Designing a minibinder for an arginine repressor

The target is the arginine repressor from Planctomycetota, possibly just one domain of it.

Target sequence: MAATKVQRHRAIARLIAGAELHSQHELQRELAAQGIRTTQATLSRDLAELGVLKGAGGYRLQDGTPEPSGDALDALARRLLAGVEQAGNLVVLHTPPGQASALAVQLDRSSMRGVVGTIAGDDCVFVATRTASNAKELVRRLTVAASPARRKATA

Starting binder: SRFERYRSAETRRYARRILEFMLEPARRAGLAERLDEETVERVLESARRNGSFDRLVARLRAS

Computed backbone of the complex, before any changes:
Amino acid sequence: MAATKVQRHRAIARLIAGAELHSQHELQRELAAQGIRTTQATLSRDLAELGVLKGAGGYRLQDGTPEPSGDALDALARRLLAGVEQAGNLVVLHTPPGQASALAVQLDRSSMRGVVGTIAGDDCVFVATRTASNAKELVRRLTVAASPARRKATA
Amino acid sequence: SRFERYRSAETRRYARRILEFMLEPARRAGLAERLDEETVERVLESARRNGSFDRLVARLRAS
Repeated sequence: MAATKVQRHRAIARLIAGAELHSQHELQRELAAQGIRTTQATLSRDLAELGVLKGAGGYRLQDGTPEPSGDALDALARRLLAGVEQAGNLVVLHTPPGQASALAVQLDRSSMRGVVGTIAGDDCVFVATRTASNAKELVRRLTVAASPARRKATA
Repeated sequence: SRFERYRSAETRRYARRILEFMLEPARRAGLAERLDEETVERVLESARRNGSFDRLVARLRAS
């Protein structure tokens, strides 16, 4: 299956979180094992766009967030959101294990237009919205908040 | 039934409405295999234990 940029970025983030990877060649090899072919040039741009840092322990995602204007939802989504799917007026959010409730609490507190309620499991949040348009706007906001910041990787 | 561990009839009614509210949009959009009843029940049990369910009930009562 051909990978999109979004799918490729998600795979990179997962690999970096799950293993100590110290070079673009290692990362490229691991992506190829998942059926994702890329070049060193493409991968270099991907890492820059994702804000990936390289330290003594290998690649890692930057944990820091821009100082938000007091919106804790955006900050948590940047840190915790692993995926988002829409089904009409239902939005399904994915998080690392044990983190779903924290995201759901901030979503409930955010006063997002049209959010009727949330249910958090261990690693997913089901969000019910009043209309499909409300769901679409929620997906857009969380996708923007969780998007890799354009930050130069620093060593 | 899978709702028997909820303590009150009111709480059980909200649990049922939550299932209907979540499942119907997913069914219409063709995501039913990822949100089958076993998966939803597992999520609701976690939500009961972590307080998410009680928070939703309070929100629905306030609206």

All structures and effects on binding here are computed, so treat them as plausible estimates rather than measurements.

1. Q: What does R55N do in the binder's third helix? A: It is predicted to be harmful relative to the starting design, our first reference. Arg55 lies against target Val105 and forms a salt bridge with Asp108. Asparagine is shorter and uncharged, which probably explains why the variant has no reliable placement on the target. Arg55 stays.

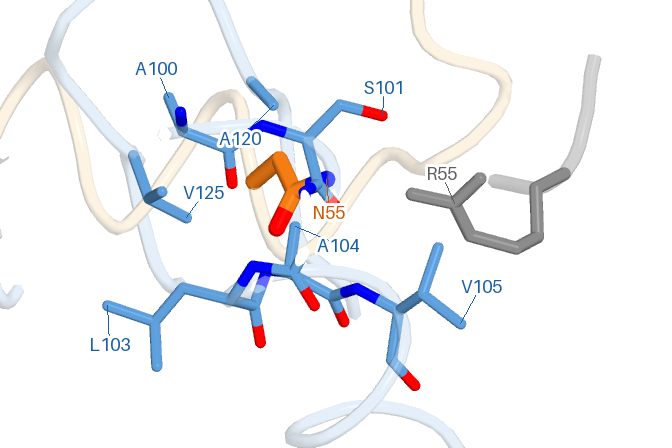
R55N near target Ser101, Ala104 and Val105, with the old side chain gray, the new one orange and target residues blue. These views use one predicted model apiece and draw its polar contacts as dashes; the description keeps to bonds found in a majority of the models.

2. Q: How does F53P, in the same helix, fare? A: It is expected to hurt. Binder Phe53 only grazes target Ile119, yet the variant's binding mode becomes uncertain. Proline lacks a backbone NH and may disturb the helix, while losing the ring may weaken the binder's core. The reference is unchanged.

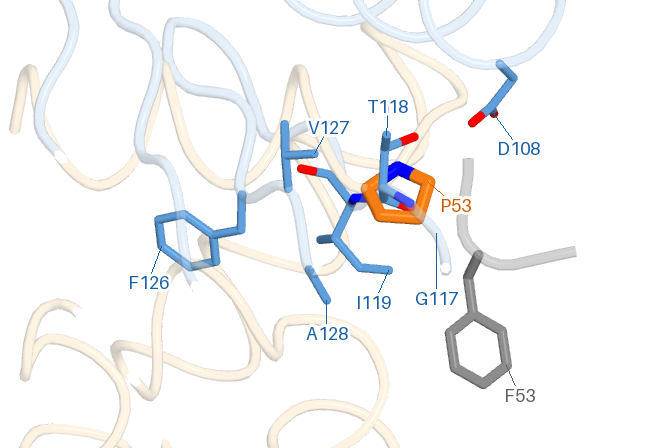
F53P near target Gly117, Thr118 and Ile119.

3. Q: What follows from P25I in the first helix? A: This replacement is predicted to be harmless, with no real gain. Pro25 skims target Ala87, Asn89 and Leu90, while isoleucine sits firmly against Ala87 and Leu90. Other hydrophobic contacts shift, and binder Arg34 loses its salt bridge to target Glu85, so gains and losses may cancel. It is not adopted.

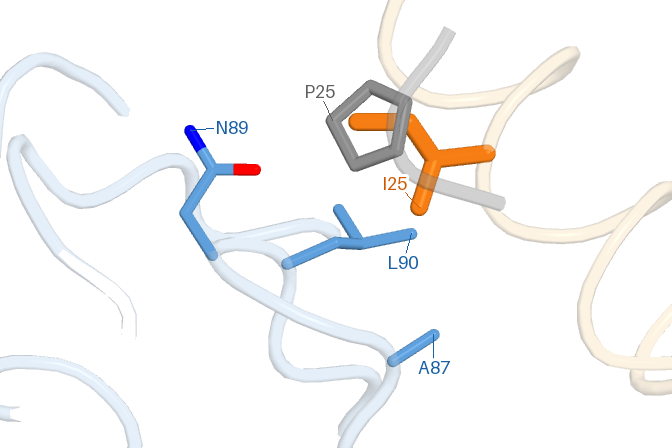
P25I beside target Ala87, Asn89 and Leu90.

4. Q: What happens with F21Y, A26P and R55P together? A: The combination is expected to hurt, and no dependable complex emerges. In the reference, Phe21 covers target Val116 and Ala128, Ala26 brushes Ala87 and Leu90, and Arg55 pairs with Asp108. Two new helical prolines and a lost charge are plausible causes, though their effects cannot be separated. All three replacements are dropped.

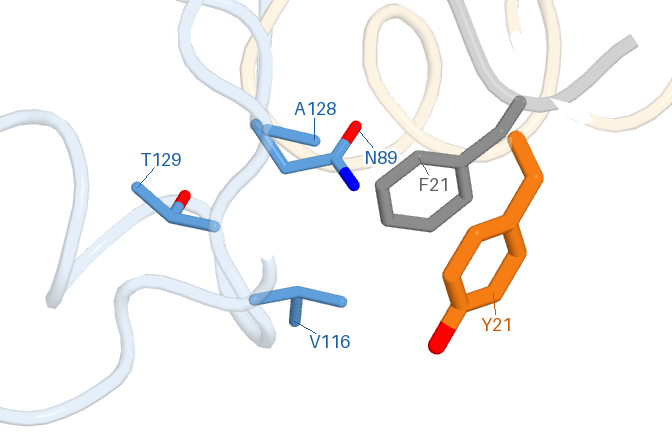
F21Y near target Asn89, Val116 and Ala128.

5. Q: What about P25Q, L35M and R59M? A: Together they are predicted to be harmful, leaving the binder's position unresolved. Pro25 has only light contacts, and loop residue Leu35 rests on target Phe126. Arg59 forms a salt bridge with target Asp108 and hydrogen bonds to the backbone of Val115 and Val116. Methionine can supply neither, making R59M a reasonable but unproven suspect. The reference stays.

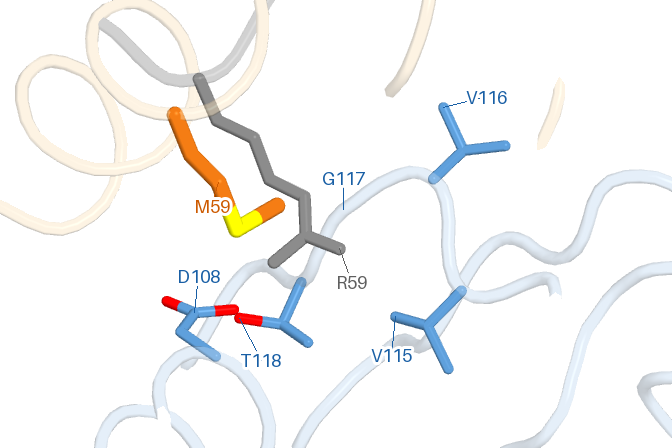
R59M near target Asp108, Val115 and Val116.

6. Q: How does P25Q fare alongside V40I and V43N in the second helix? A: This set is predicted to be helpful. Asn43 keeps valine's contacts with target Cys124 and Phe126 and adds Gly121, so a polar side chain may suit this loop edge. Neither Gln25 nor Ile40 touches the target consistently here, and binder Ile18 leaves target Ile119. No single replacement can take the credit, and all three enter the new reference.

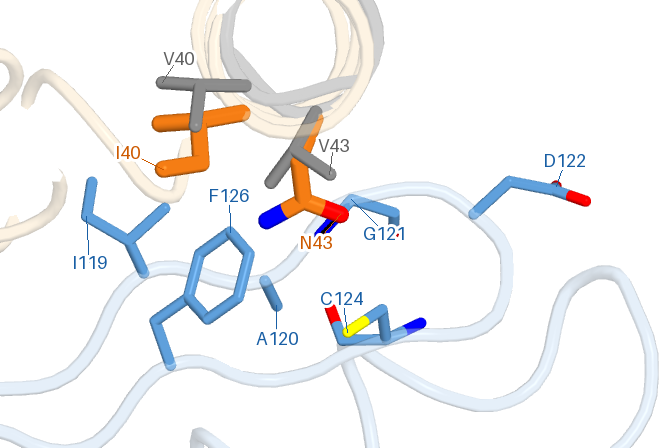
V43N and V40I with target Gly121, Cys124 and Phe126.

7. Q: What is the effect of A26V, L31P and S46P? A: They are expected to hurt badly, and the model cannot settle on a binding mode. Before the change, Ala26 grazes target Ala87, Leu31 lies against it, and Ser46 meets Gly121. Proline within the second helix could distort it, although either other replacement may contribute. None is kept.

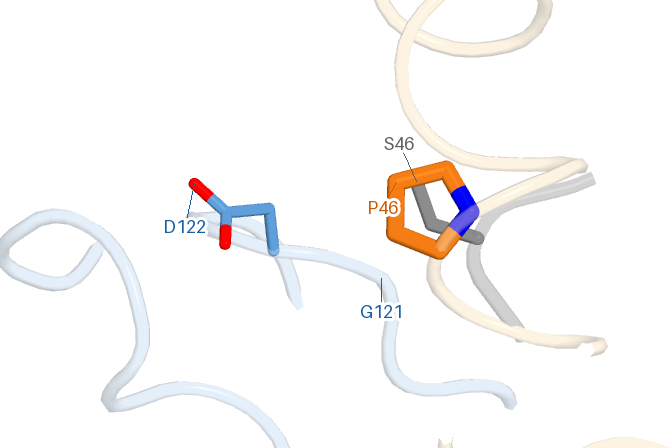
S46P beside target Gly121 and Asp122.

8. Q: How do M22L, A47M and F53V compare with the reference? A: This trio is predicted to be very harmful, with no trustworthy bound arrangement. Met22 contacts target Leu90, Phe53 contacts Ile119, and Ala47 lightly touches the stretch from Ile119 to Gly121. All the new side chains are hydrophobic, so the trouble may be shape, with one position enlarged and another shrunk beside Ile119. The design is discarded.

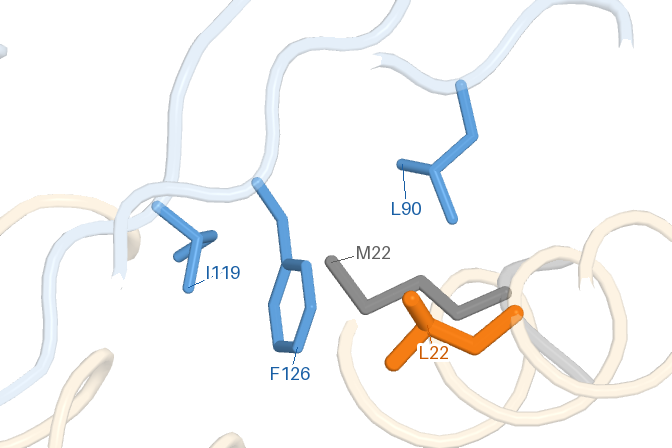
M22L near target Leu90, Ile119 and Phe126.

9. Q: What does S46E do in the second helix? A: It is expected to help. Glutamate meets target Gly121 just as serine does, while binder Leu35 loses touch with target Val92. The contacts do not explain the gain, especially with the target's acidic Asp122 nearby. Glutamate's greater preference for helices is one possibility. This design becomes the reference.

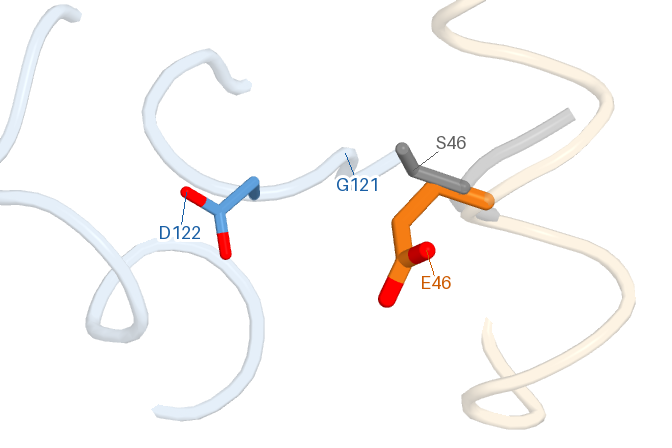
S46E beside target Gly121 and Asp122.

10. Q: And N50R, at the end of that helix? A: It is predicted to be strongly harmful. Binder Asn50 hydrogen bonds to the backbone of target Ala120. Arginine can also donate hydrogen bonds, but is probably too long for this geometry, and the variant has no convincing placement. Asn50 remains.

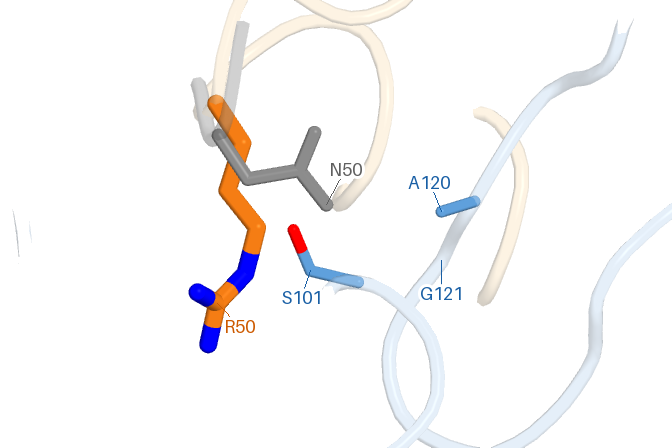
N50R near target Ser101, Ala120 and Gly121.

11. Q: What does F21Y do alone? A: It is expected to hurt. Phe21 now nestles against target Asn89, Leu90 and Ala128. Tyrosine gains a hydrogen bond to the Asn89 backbone but gives up that packing. The new bond apparently fails to repay the loss of a snug, largely nonpolar fit, and Phe21 is retained.

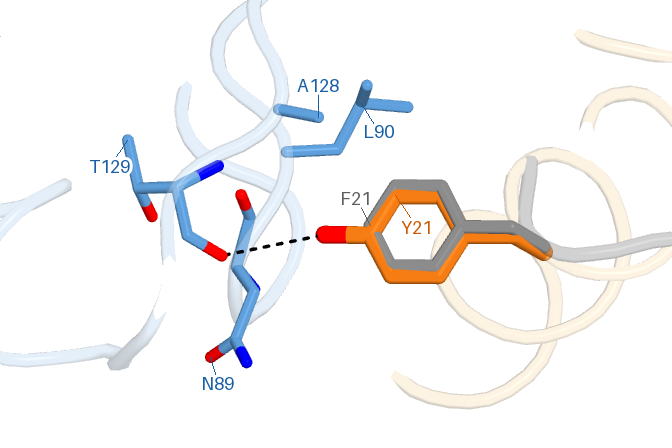
F21Y beside target Asn89, Leu90 and Ala128.

12. Q: How does R34F, in the loop after the first helix, fare? A: The replacement is predicted to be very harmful. Binder Arg34 forms a salt bridge with target Glu85, which an uncharged ring cannot reproduce. Losing the positive charge beside that acid may be why the binder is no longer placed with any certainty. Arg34 stays.

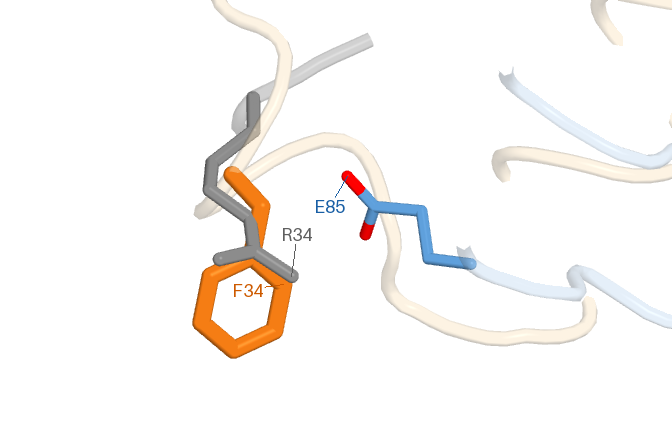
R34F near target Glu85.

13. Q: What comes of L31M in the same loop? A: It is predicted to be helpful. Leu31 only brushes target Glu85, Gln86 and Ala87, whereas methionine settles against Glu85 and Ala87. Binder Leu35 also regains target Val92. A longer, flexible side chain seems to follow this strand more closely, and Met31 joins the reference.

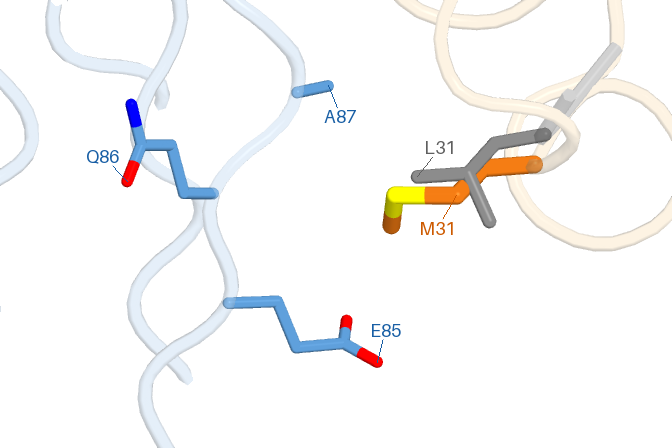
L31M beside target Glu85, Gln86 and Ala87.

14. Q: What happens with Q25V, A47I and S52W? A: They are expected to hurt greatly, leaving no credible pose. In the current reference, Gln25 contacts target Ala87 and Leu90 and hydrogen bonds to the Asn89 backbone. Ala47 sits against target Ile119, and Ser52 touches Ala120 and bonds to its backbone. Lost polar groups and crowding at two small positions could each contribute. The set is not carried forward.

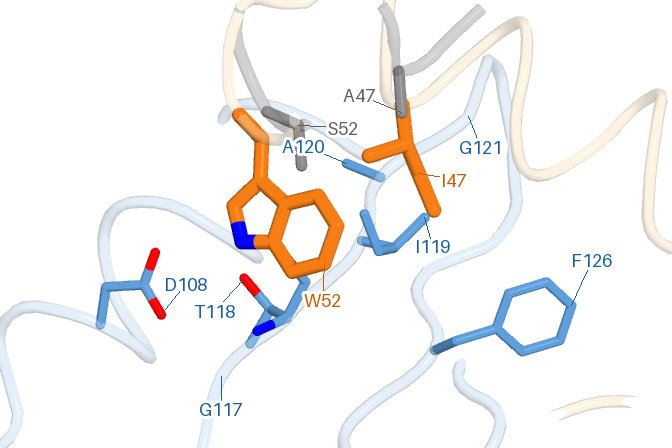
S52W and A47I near target Thr118, Ile119 and Ala120.

15. Q: What does M22F change in the first helix? A: It is predicted to be harmless, about level with the reference. Both side chains contact target Leu90, Ile119 and Phe126, suggesting that this hydrophobic patch accepts either shape. Binder Asn43 and Ser52 gain hydrogen bonds to the target backbone at Cys124 and Thr118, respectively, while some packing elsewhere disappears. Met22 is kept.

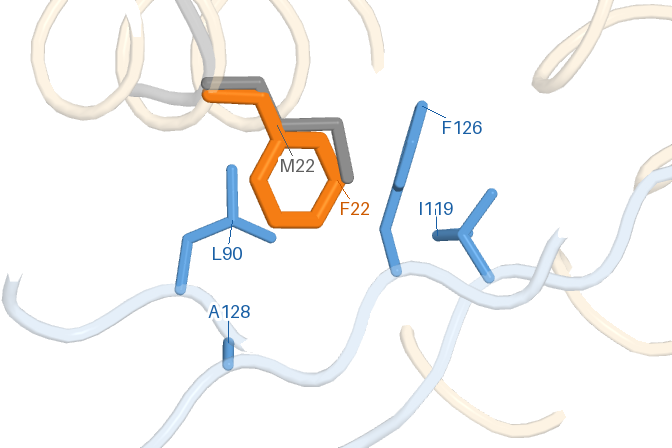
M22F beside target Leu90, Ile119 and Phe126.

16. Q: How does L56V fare in the third helix? A: It is expected to be neutral. Valine preserves leucine's contacts with target Gly117 and Ile119, so the smaller side chain seems sufficient. Around it, binder Ile18 gains contact with target Ile119 while Met22 and Ala47 lose theirs. The reference does not change.

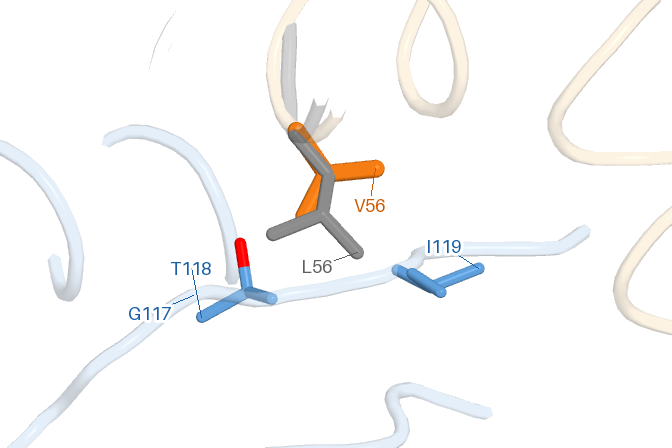
L56V beside target Gly117, Thr118 and Ile119.

17. Q: What about L56M? A: It is predicted to be very helpful. Methionine keeps target Gly117 and Ile119 and adds Thr118, suggesting that an unbranched chain follows this strand better than leucine or valine. Binder Ser52 gains a hydrogen bond to the Thr118 backbone, although that also appears with M22F without a net benefit. Binder Leu35 and Glu46 each lose a contact. This design is the new reference.

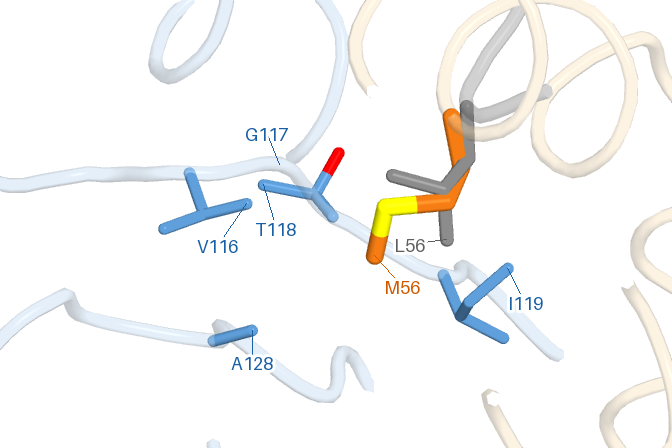
L56M beside target Gly117, Thr118 and Ile119.

18. Q: What does A29I do at the end of the first helix? A: It is expected to hurt severely. Binder Ala29 lies directly against target Ala87, probably leaving little room for a larger, branched side chain. The variant cannot be positioned reliably, and Ala29 stays.

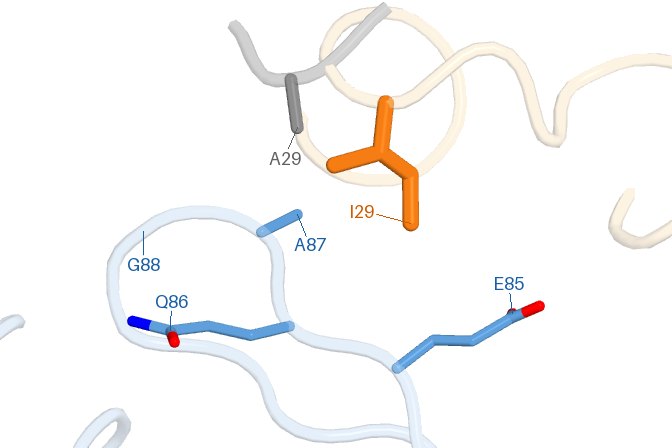
A29I near target Gln86, Ala87 and Gly88.

The best design overall is design 17, which carries P25Q, L31M, V40I, V43N, S46E and L56M. It is predicted to bind far better than the start, with a confidently modelled interface.

Final binder: SRFERYRSAETRRYARRILEFMLEQARRAGMAERLDEETIERNLEEARRNGSFDRMVARLRAS

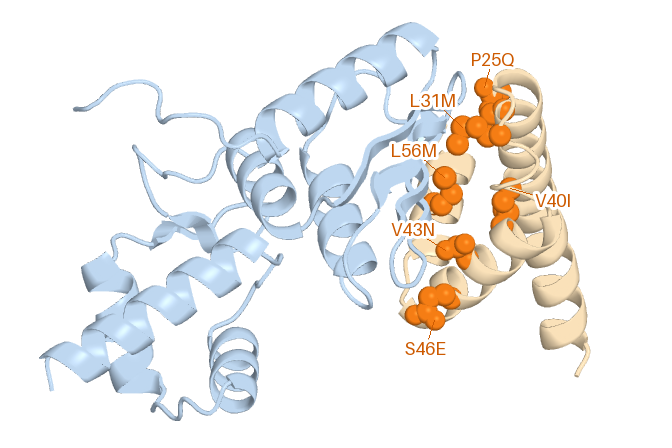
The final complex, with the target pale blue, the binder pale orange and side chains that differ from the start as orange spheres.

What does this target want from a binder? The predictions favor hydrophobic cover for the target's strands, especially Leu90, Ile119 and Phe126. On the binder, that means phenylalanine at 21, methionine or phenylalanine at 22, and support from Leu35, Leu44, Ala47 and Phe53. Flexible methionine is preferred to leucine at 31, against target Glu85 and Ala87, and above all at 56, along target Gly117 to Ile119.

Around this core, the predictions favor positive charges facing the target's acids: binder Arg34 for Glu85, and Arg55 and Arg59 for Asp108. Binder Asn50 and Ser52 offer short polar groups to the target backbone at Ala120, and Gln25 bonds to the backbone at Asn89. Asn43 and Glu46 suit the edge near target Gly121, though the evidence for Gln25 and Asn43 comes from combined replacements.

The predictions argue against bulk at binder position 29, tyrosine at 21, arginine at 50, removing the interface arginines, and new prolines in the helices. Enlarging Ala47 or Ser52 also looks risky, although neither is tested alone.